# Tuning a helical minibinder against a Halothiobacillus glutaredoxin

The target is a glutaredoxin from Halothiobacillus: MSEQTGSSSDTSSDVPIVEVYLSAFCPYCHFAKRLLKEQGLEFSTISVDFHSDRRAEMEQRSGRETVPQIFIGQTHVGGYDDLSALVSSGKLPALLEKERTRPHIQPNVQPDVHE

The starting design is a 64-residue minibinder: SSEERRRIRERLIRAFKAGKRQVIRILEERERRQGRSRKDAEREAREVFDAMERELERLLRALQ

Predicted complex (target, then binder):
């Protein structure tokens, strides 16, 4: 008895769901990265140093002018204090689960005809 | 250009020094607000200073 397993393309799983806008010599940016590492999370960084376009992008996405700004998937967490509050409140795991299982418009799961 | 690289180097060093001063202020404020021990604050400060030094060295090496 053999079970057919479809090996889905998971090459895109190398891109972390957590993004951090930061600058090289920013203490809160280091605190944020440290905290993310303590939670066992991988993250990508987006340096705004010498990149006015990236700073503008951060400001538009977050509505804030300061670094760091942390995003998990499509959710704007905020800066370090916001991340710290998220961790201490115990809500980080639920947010991660939500963003990792965010519904797609894609039909890799058939539309729900039971509605 | 060599002059542009030198100016960038000078800006990086200035920003590094300003960031170190900010670390102390931030950790002192958090110690006051959150009651963290002085030893914990000093350890975190050292870790931040070391990380910032590594980043400075990396950026300066990239400038040549």
């Amino acid at each position: 008895m053999s079970e057919q397993t479809g090996s889905s393309s998971d090459t895109s799983s190398d891109v972390p769901i957590v993004e951090v806008y930061l600058s090289a010599f920013c203490p809160y940016c280091h605190f944020a990265k440290r905290l993310l590492k303590e939670q066992g999370l991988e993250f990508s960084t987006i340096s705004v140093d010498f990149h006015s376009d990236r700073r503008a992008e951060m400001e538009q996405r977050s509505g804030r002018e300061t670094v760091p700004q942390i995003f998990i998937g499509q959710t704007h967490v905020g800066g370090y204090d916001d991340l710290s509050a998220l961790v201490s409140s115990g809500k980080l795991p639920a947010l991660l689960e939500k963003e990792r299982t965010r519904p797609h418009i894609q039909p890799n799961v058939q539309p729900d005809v039971h509605e | 250009s060599s002059e542009e690289r030198r100016r960038i180097r000078e800006r990086l060093i200035r920003a590094f020094k300003a960031g170190k001063r900010q670390v102390i202020r931030i950790l002192e404020e958090r110690e006051r607000r959150q009651g963290r021990s002085r030893k914990d604050a000093e350890r975190e400060a050292r870790e931040v200073f070391d990380a910032m030094e590594r980043e400075l060295e990396r950026l300066l090496r990239a400038l040549q």

The site surrounds target residues C26, P27, Y28 and C29, the classic redox motif of glutaredoxins. The target presents A24, F25, C26 and F50 on loops, and P27, Y28, H30, F31, R34 and Y80 on helices, so much of this surface is aromatic or nonpolar.

The starting binder meets it with two helices. On helix 1, R11 and L12 lie against target F50, A15 and F16 against target F25, and Q22, V23, I26 and L27 along the target's P27, Y28 and F31 patch. On helix 2, E44, E47 and V48 face the target's H30, F31 and R34 patch, M52 and L56 touch target F25, and E55 rests on target A24.

All structures and binding effects here come from computation, not from measurement. Each round makes one substitution in the incumbent, meaning the best design so far.

## The binder's two helices and the target's central patch

Round 1 tries E44D, which is predicted to make the binder about as sticky toward the target as before. Binder E44 lies against target F31, while the shorter aspartate gives that up and forms a salt bridge with target R34. Binder V48 also picks up target P27. The exchange appears to come out even, and E44 stays.

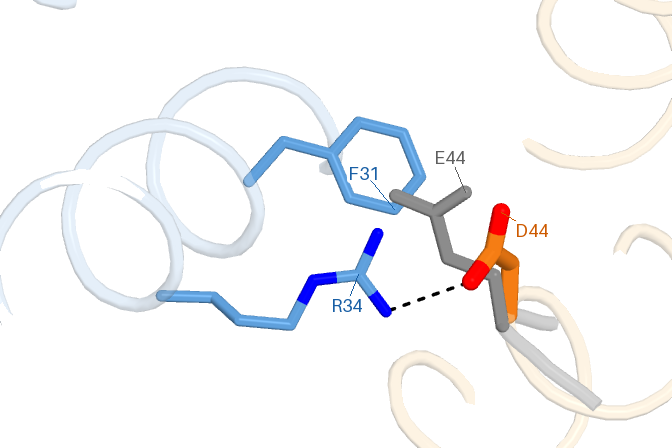
E44D is shown with target F31 and R34, with the old side chain in gray, the new one in orange and target residues in blue. The close-ups each come from a single predicted structure, whose polar contacts are dashed; the discussion ignores those that don't recur across predictions.

In round 2, the M52I variant is badly impaired in predicted binding. The helix 2 methionine sits against target F25, and with isoleucine the binder has no reliable placement on the target. Both residues are hydrophobic, so shape is the likely issue: isoleucine is shorter and branches at the beta carbon, right beside the backbone.

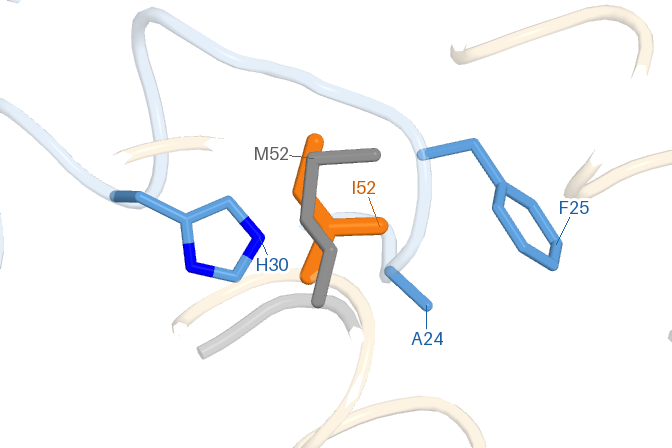
M52I is shown with target A24, F25 and H30.

R33V, in round 3, is computed to be roughly binding-neutral. Neither arginine nor valine keeps a lasting contact with the target from this helix 1 position, which probably explains why losing a charge matters so little. The incumbent keeps R33.

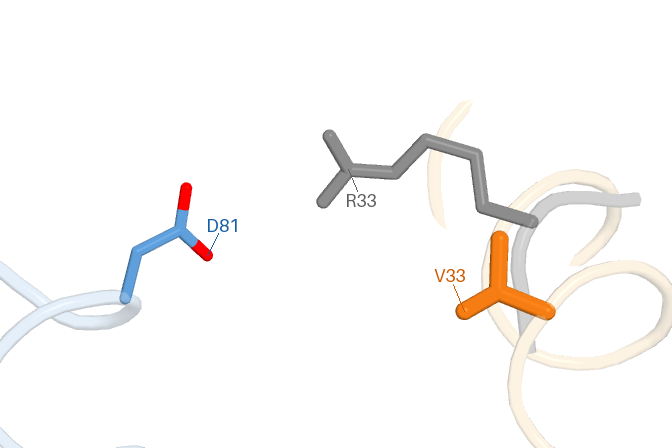
R33V is shown with target D81.

Round 4 puts Q22V in the binder, and this weakens predicted binding. Glutamine leans on target P27 from helix 1, whereas the valine variant cannot be placed with confidence. A polar residue can still pack through its methylene groups, and valine may lack the reach to do the same job.

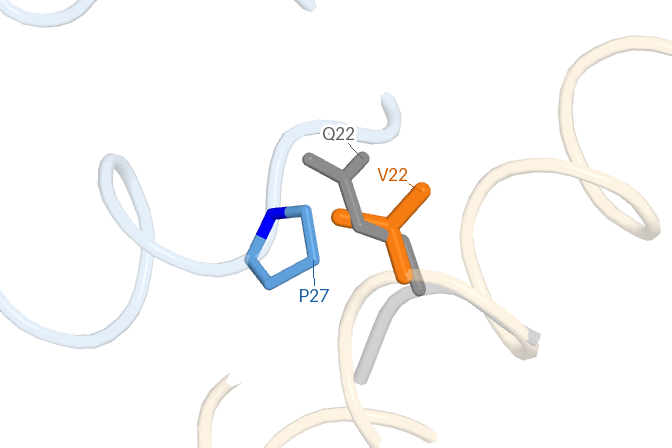
Q22V is shown with target P27, with the variant laid onto the earlier design's pose.

The E55R variant of round 5 is expected to bind less tightly than the incumbent. Glutamate rests against target A24, and arginine leaves the complex poorly defined. The substitution both lengthens the side chain and reverses its charge, so either change could be responsible.

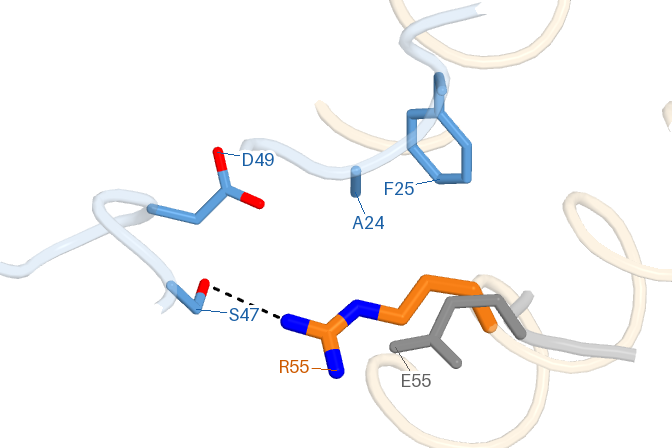
E55R is shown with target A24, F25, S47 and D49.

## Around the target's A24 and F25 loop

In round 6, L59I renders the binder less sticky in the prediction. Binder L59 only grazes target A24 and F25, yet the isomer yields no dependable binding arrangement. Such a light contact does not explain the loss, although isoleucine's lower preference for helices might contribute.

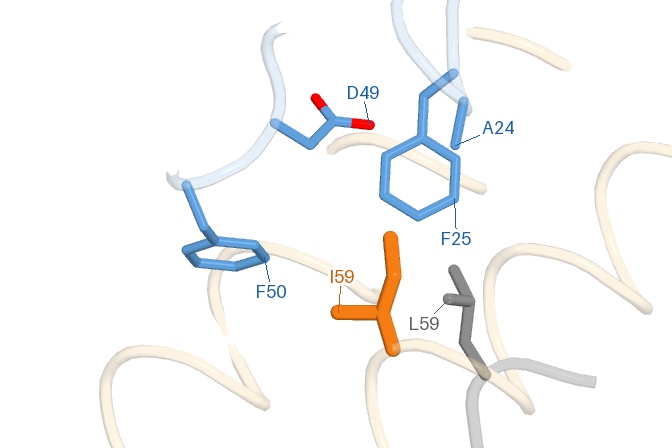
L59I is shown with target A24, F25, D49 and F50.

Round 7 brings F16I, and computed binding is severely impaired. Binder F16 meets target F25, one aromatic side chain against another, and with isoleucine the binder's position becomes uncertain. A smaller, branched side chain probably cannot replace the broad surface of the ring.

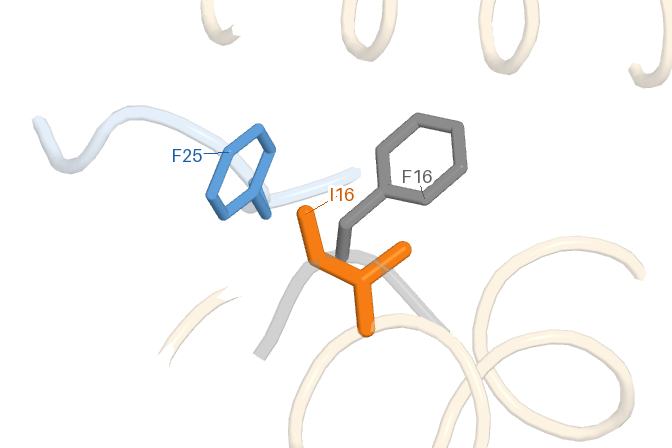
F16I is shown with target F25, with the variant superimposed on the earlier design's pose.

L56I, in round 8, is a predicted loss for binding. Leucine contacts target F25 from helix 2, while the isoleucine variant settles into no clear pose. Size and hydrophobicity hardly change, which suggests that the position of the branch matters, for packing or for the helix itself.

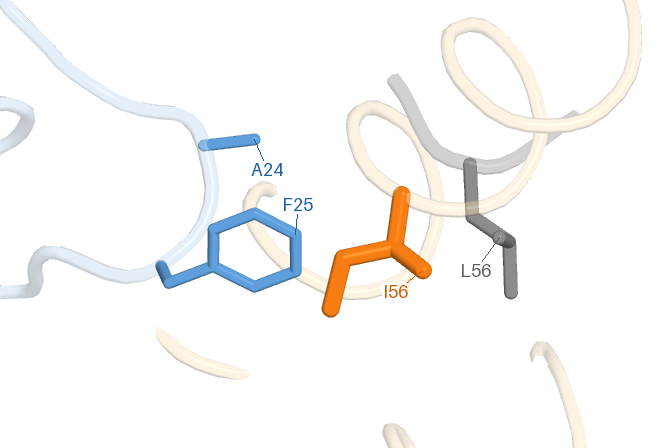
L56I is shown with target A24 and F25.

Round 9 places E55M in the binder, greatly weakening modelled binding. The glutamate's contact with target A24 gives way to a complex that cannot be predicted reliably. Although alanine is nonpolar, the target loop also offers polar backbone groups, and these may make the spot a poor home for methionine.

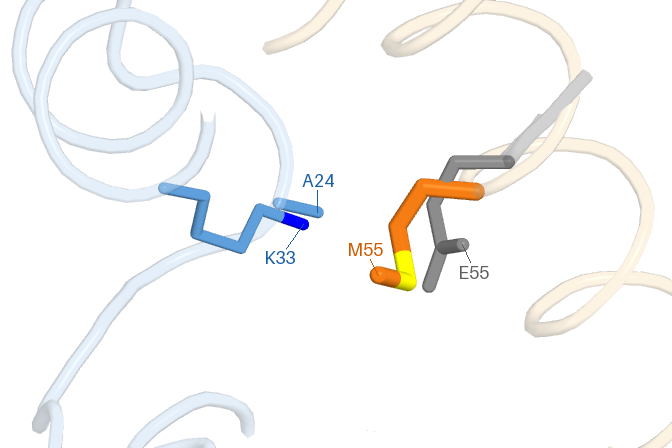
E55M is shown with target A24 and K33.

The G19Y variant in round 10 is expected to bind far less tightly than the incumbent. This helix 1 glycine just brushes target F25 and P27, and no convincing pose emerges with tyrosine. The likely reading is that glycine lets the helix approach the target closely, leaving too little room for a large ring.

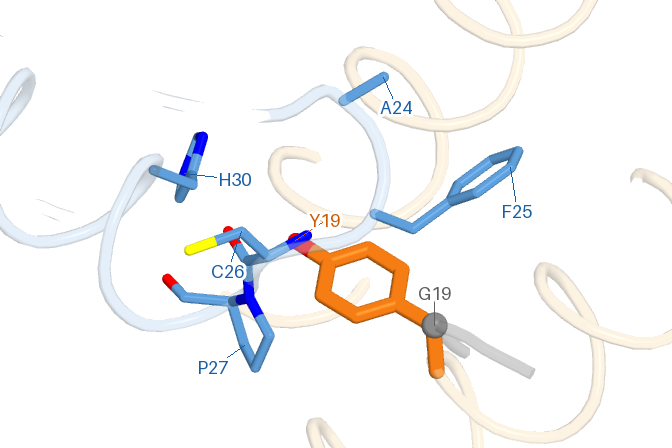
G19Y is shown with target A24, F25, C26, P27 and H30.

Round 11 tries A15Q, which leaves the modelled binder about as sticky as it was. Glutamine keeps alanine's contact with target F25, and binder L59 now settles against that ring too. Position 15 seems to have room for a longer, polar side chain, but the added contact brings no clear benefit. The starting design remains the incumbent.

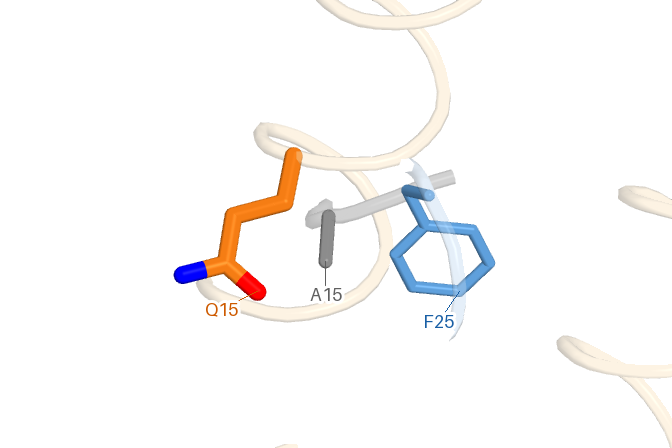
A15Q is shown with target F25.

In round 12, the E55N variant is improved in predicted binding. Asparagine still lies against target A24 and adds a hydrogen bond to its backbone. Further along helix 2, binder E44 gains packing and a salt bridge with target R34. A short, neutral amide can donate a hydrogen bond as well as accept one, and plausibly fits this loop better than the longer glutamate, arginine or methionine. E55N is carried forward.

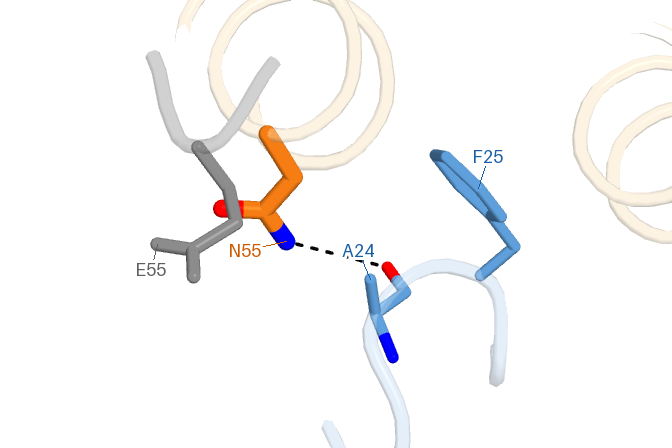
E55N is shown with target A24 and F25.

## The flanks at target F50 and H30

R11K, in round 13, is predicted to be about neutral for binding. Binder R11 touches target F50 in the starting design, but it has no persistent target contact in the incumbent, and neither does lysine. With the charge preserved and no steady contact at stake, little change is a reasonable result. R11 stays.

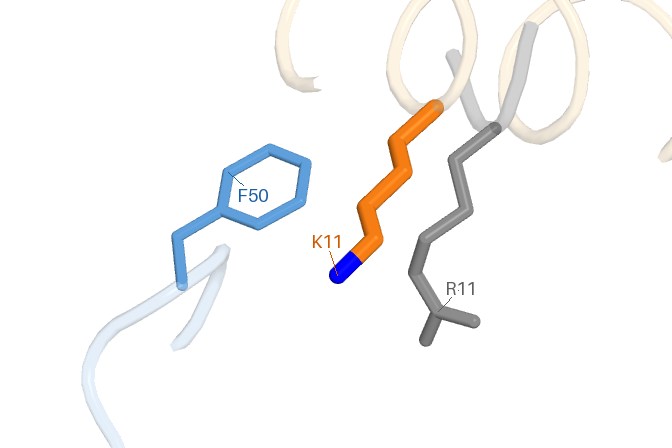
R11K is shown with target F50.

Round 14 introduces V48T in the binder, which strengthens computed binding. Valine touches target P27, H30 and F31. Threonine retains only H30, while binder M52 gains a contact with target P27. Threonine has nearly valine's shape, with a hydroxyl in place of a methyl, so it may suit the polar histidine or let helix 2 seat a little differently. No new hydrogen bond appears, and the contacts only partly explain the gain. V48T joins E55N in the incumbent.

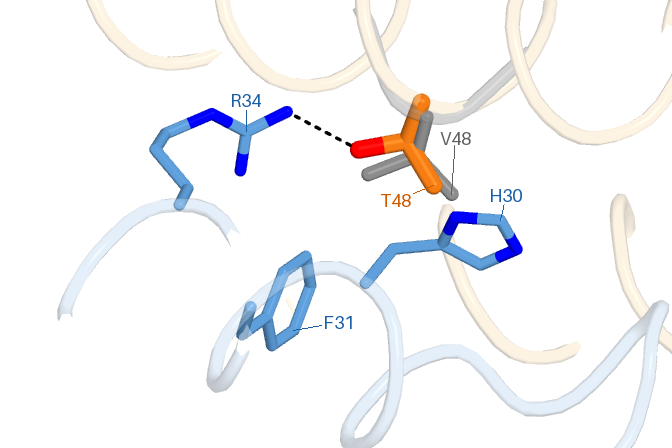
V48T is shown with target H30, F31 and R34, with the old binder laid onto the new pose.

## Binder helix 2, from target A24 to R34

The N55L variant of round 15 is expected to bind much less tightly than the incumbent. Asparagine both packs against target A24 and hydrogen-bonds to its backbone, and with leucine the binder has no trustworthy pose. Leucine is broadly similar in shape, but its side chain cannot form that bond. Taken with E55M, this points to a need for polarity here, and N55 stays.

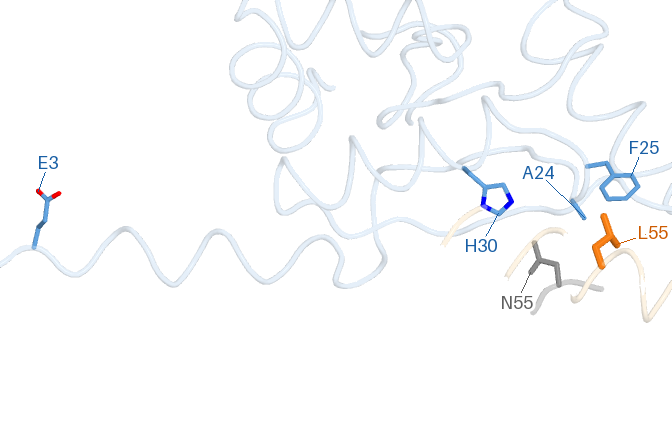
N55L is shown with target E3, A24, F25 and H30.

In round 16, M52F is predicted to render the binder stickier toward the target. Methionine touches target F25 and P27, and phenylalanine keeps both while adding C26 between them. Binder L27 loses its contact with target F31, apparently an affordable cost. A broad, flat ring probably covers this stretch better than a flexible chain, and inadequate coverage would also fit the earlier isoleucine result. M52F is carried forward.

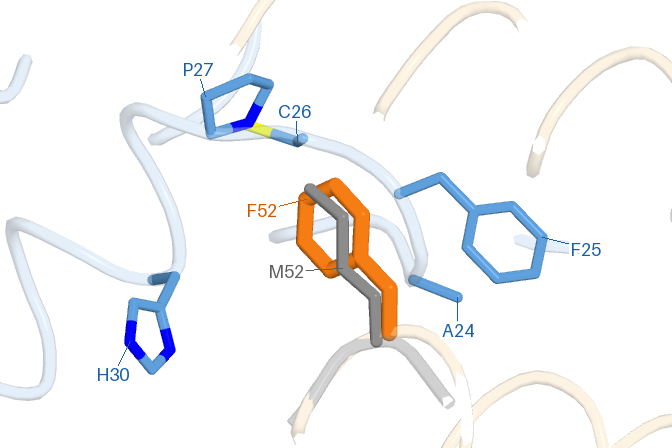
M52F is shown with target A24, F25, C26, P27 and H30.

E44L, in round 17, is a large predicted loss for binding. In the incumbent, glutamate lies against target F31 and R34 and pairs with the arginine's positive charge. The leucine variant has no well-defined placement. Since aspartate is tolerated in round 1, where it also pairs with R34, the missing negative charge is the likeliest cause.

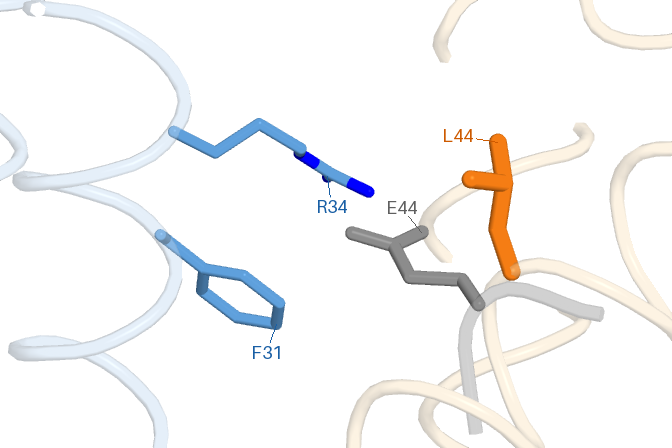
E44L is shown with target F31 and R34.

## Binder helix 1 against target F50 and F25

Round 18 puts I8M in the binder and leaves predicted binding essentially as it is. Isoleucine and methionine both rest on target F50, so this contact seems to accept either a branched or an unbranched nonpolar side chain. The incumbent keeps I8.

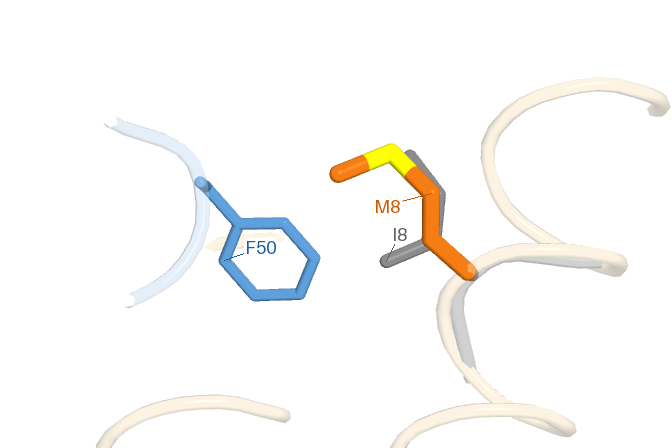
I8M is shown with target F50.

The F16Y variant in round 19 is expected to bind about as well as the incumbent. Tyrosine contacts target F25 as phenylalanine does. Set beside F16I, this suggests that the aromatic ring is what counts and that the hydroxyl is simply tolerated. F16 stays.

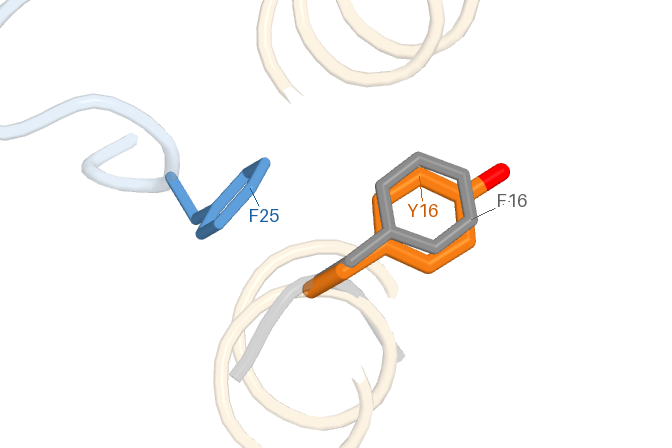
F16Y is shown with target F25.

## The whole interface

The best design overall is E55N+V48T+M52F, which has a confidently modelled interface and is predicted to bind far better than the starting design.

Its sequence is: SSEERRRIRERLIRAFKAGKRQVIRILEERERRQGRSRKDAEREARETFDAFERNLERLLRALQ

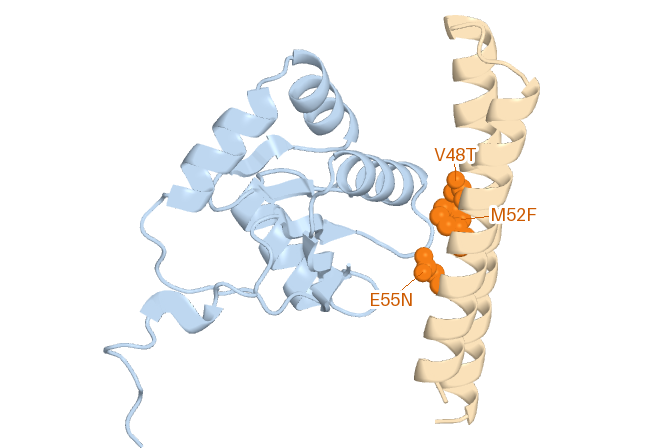
The whole final complex is shown with the target in pale blue, the binder in pale orange and the side chains changed by E55N+V48T+M52F as orange spheres.

The predictions favor a binder that surrounds target F25 with nonpolar side chains, here A15, F16, F52, L56 and L59. They prefer aromatic rings at binder positions 16 and 52, the latter spanning target F25, C26 and P27, and leucine over isoleucine at 56 and 59. Along helix 1, binder Q22, V23 and I26 cover target P27, I26 also reaches target Y28, and R30 lies against target F31. Binder I8 and L12 cover target F50, with methionine an acceptable alternative at position 8.

Around that core, the predictions favor specific polar residues on binder helix 2: an acid at 44 for target R34, threonine at 48 beside target H30, and asparagine at 55 for the backbone of target A24. They argue against a bulky ring at binder position 19, valine at 22, isoleucine at 16, 52, 56 or 59, arginine at 55, and hydrophobic replacements at 44 or 55. Even on this aromatic surface, modelled binding appears to depend more on the shape and polarity of each side chain than on overall hydrophobicity.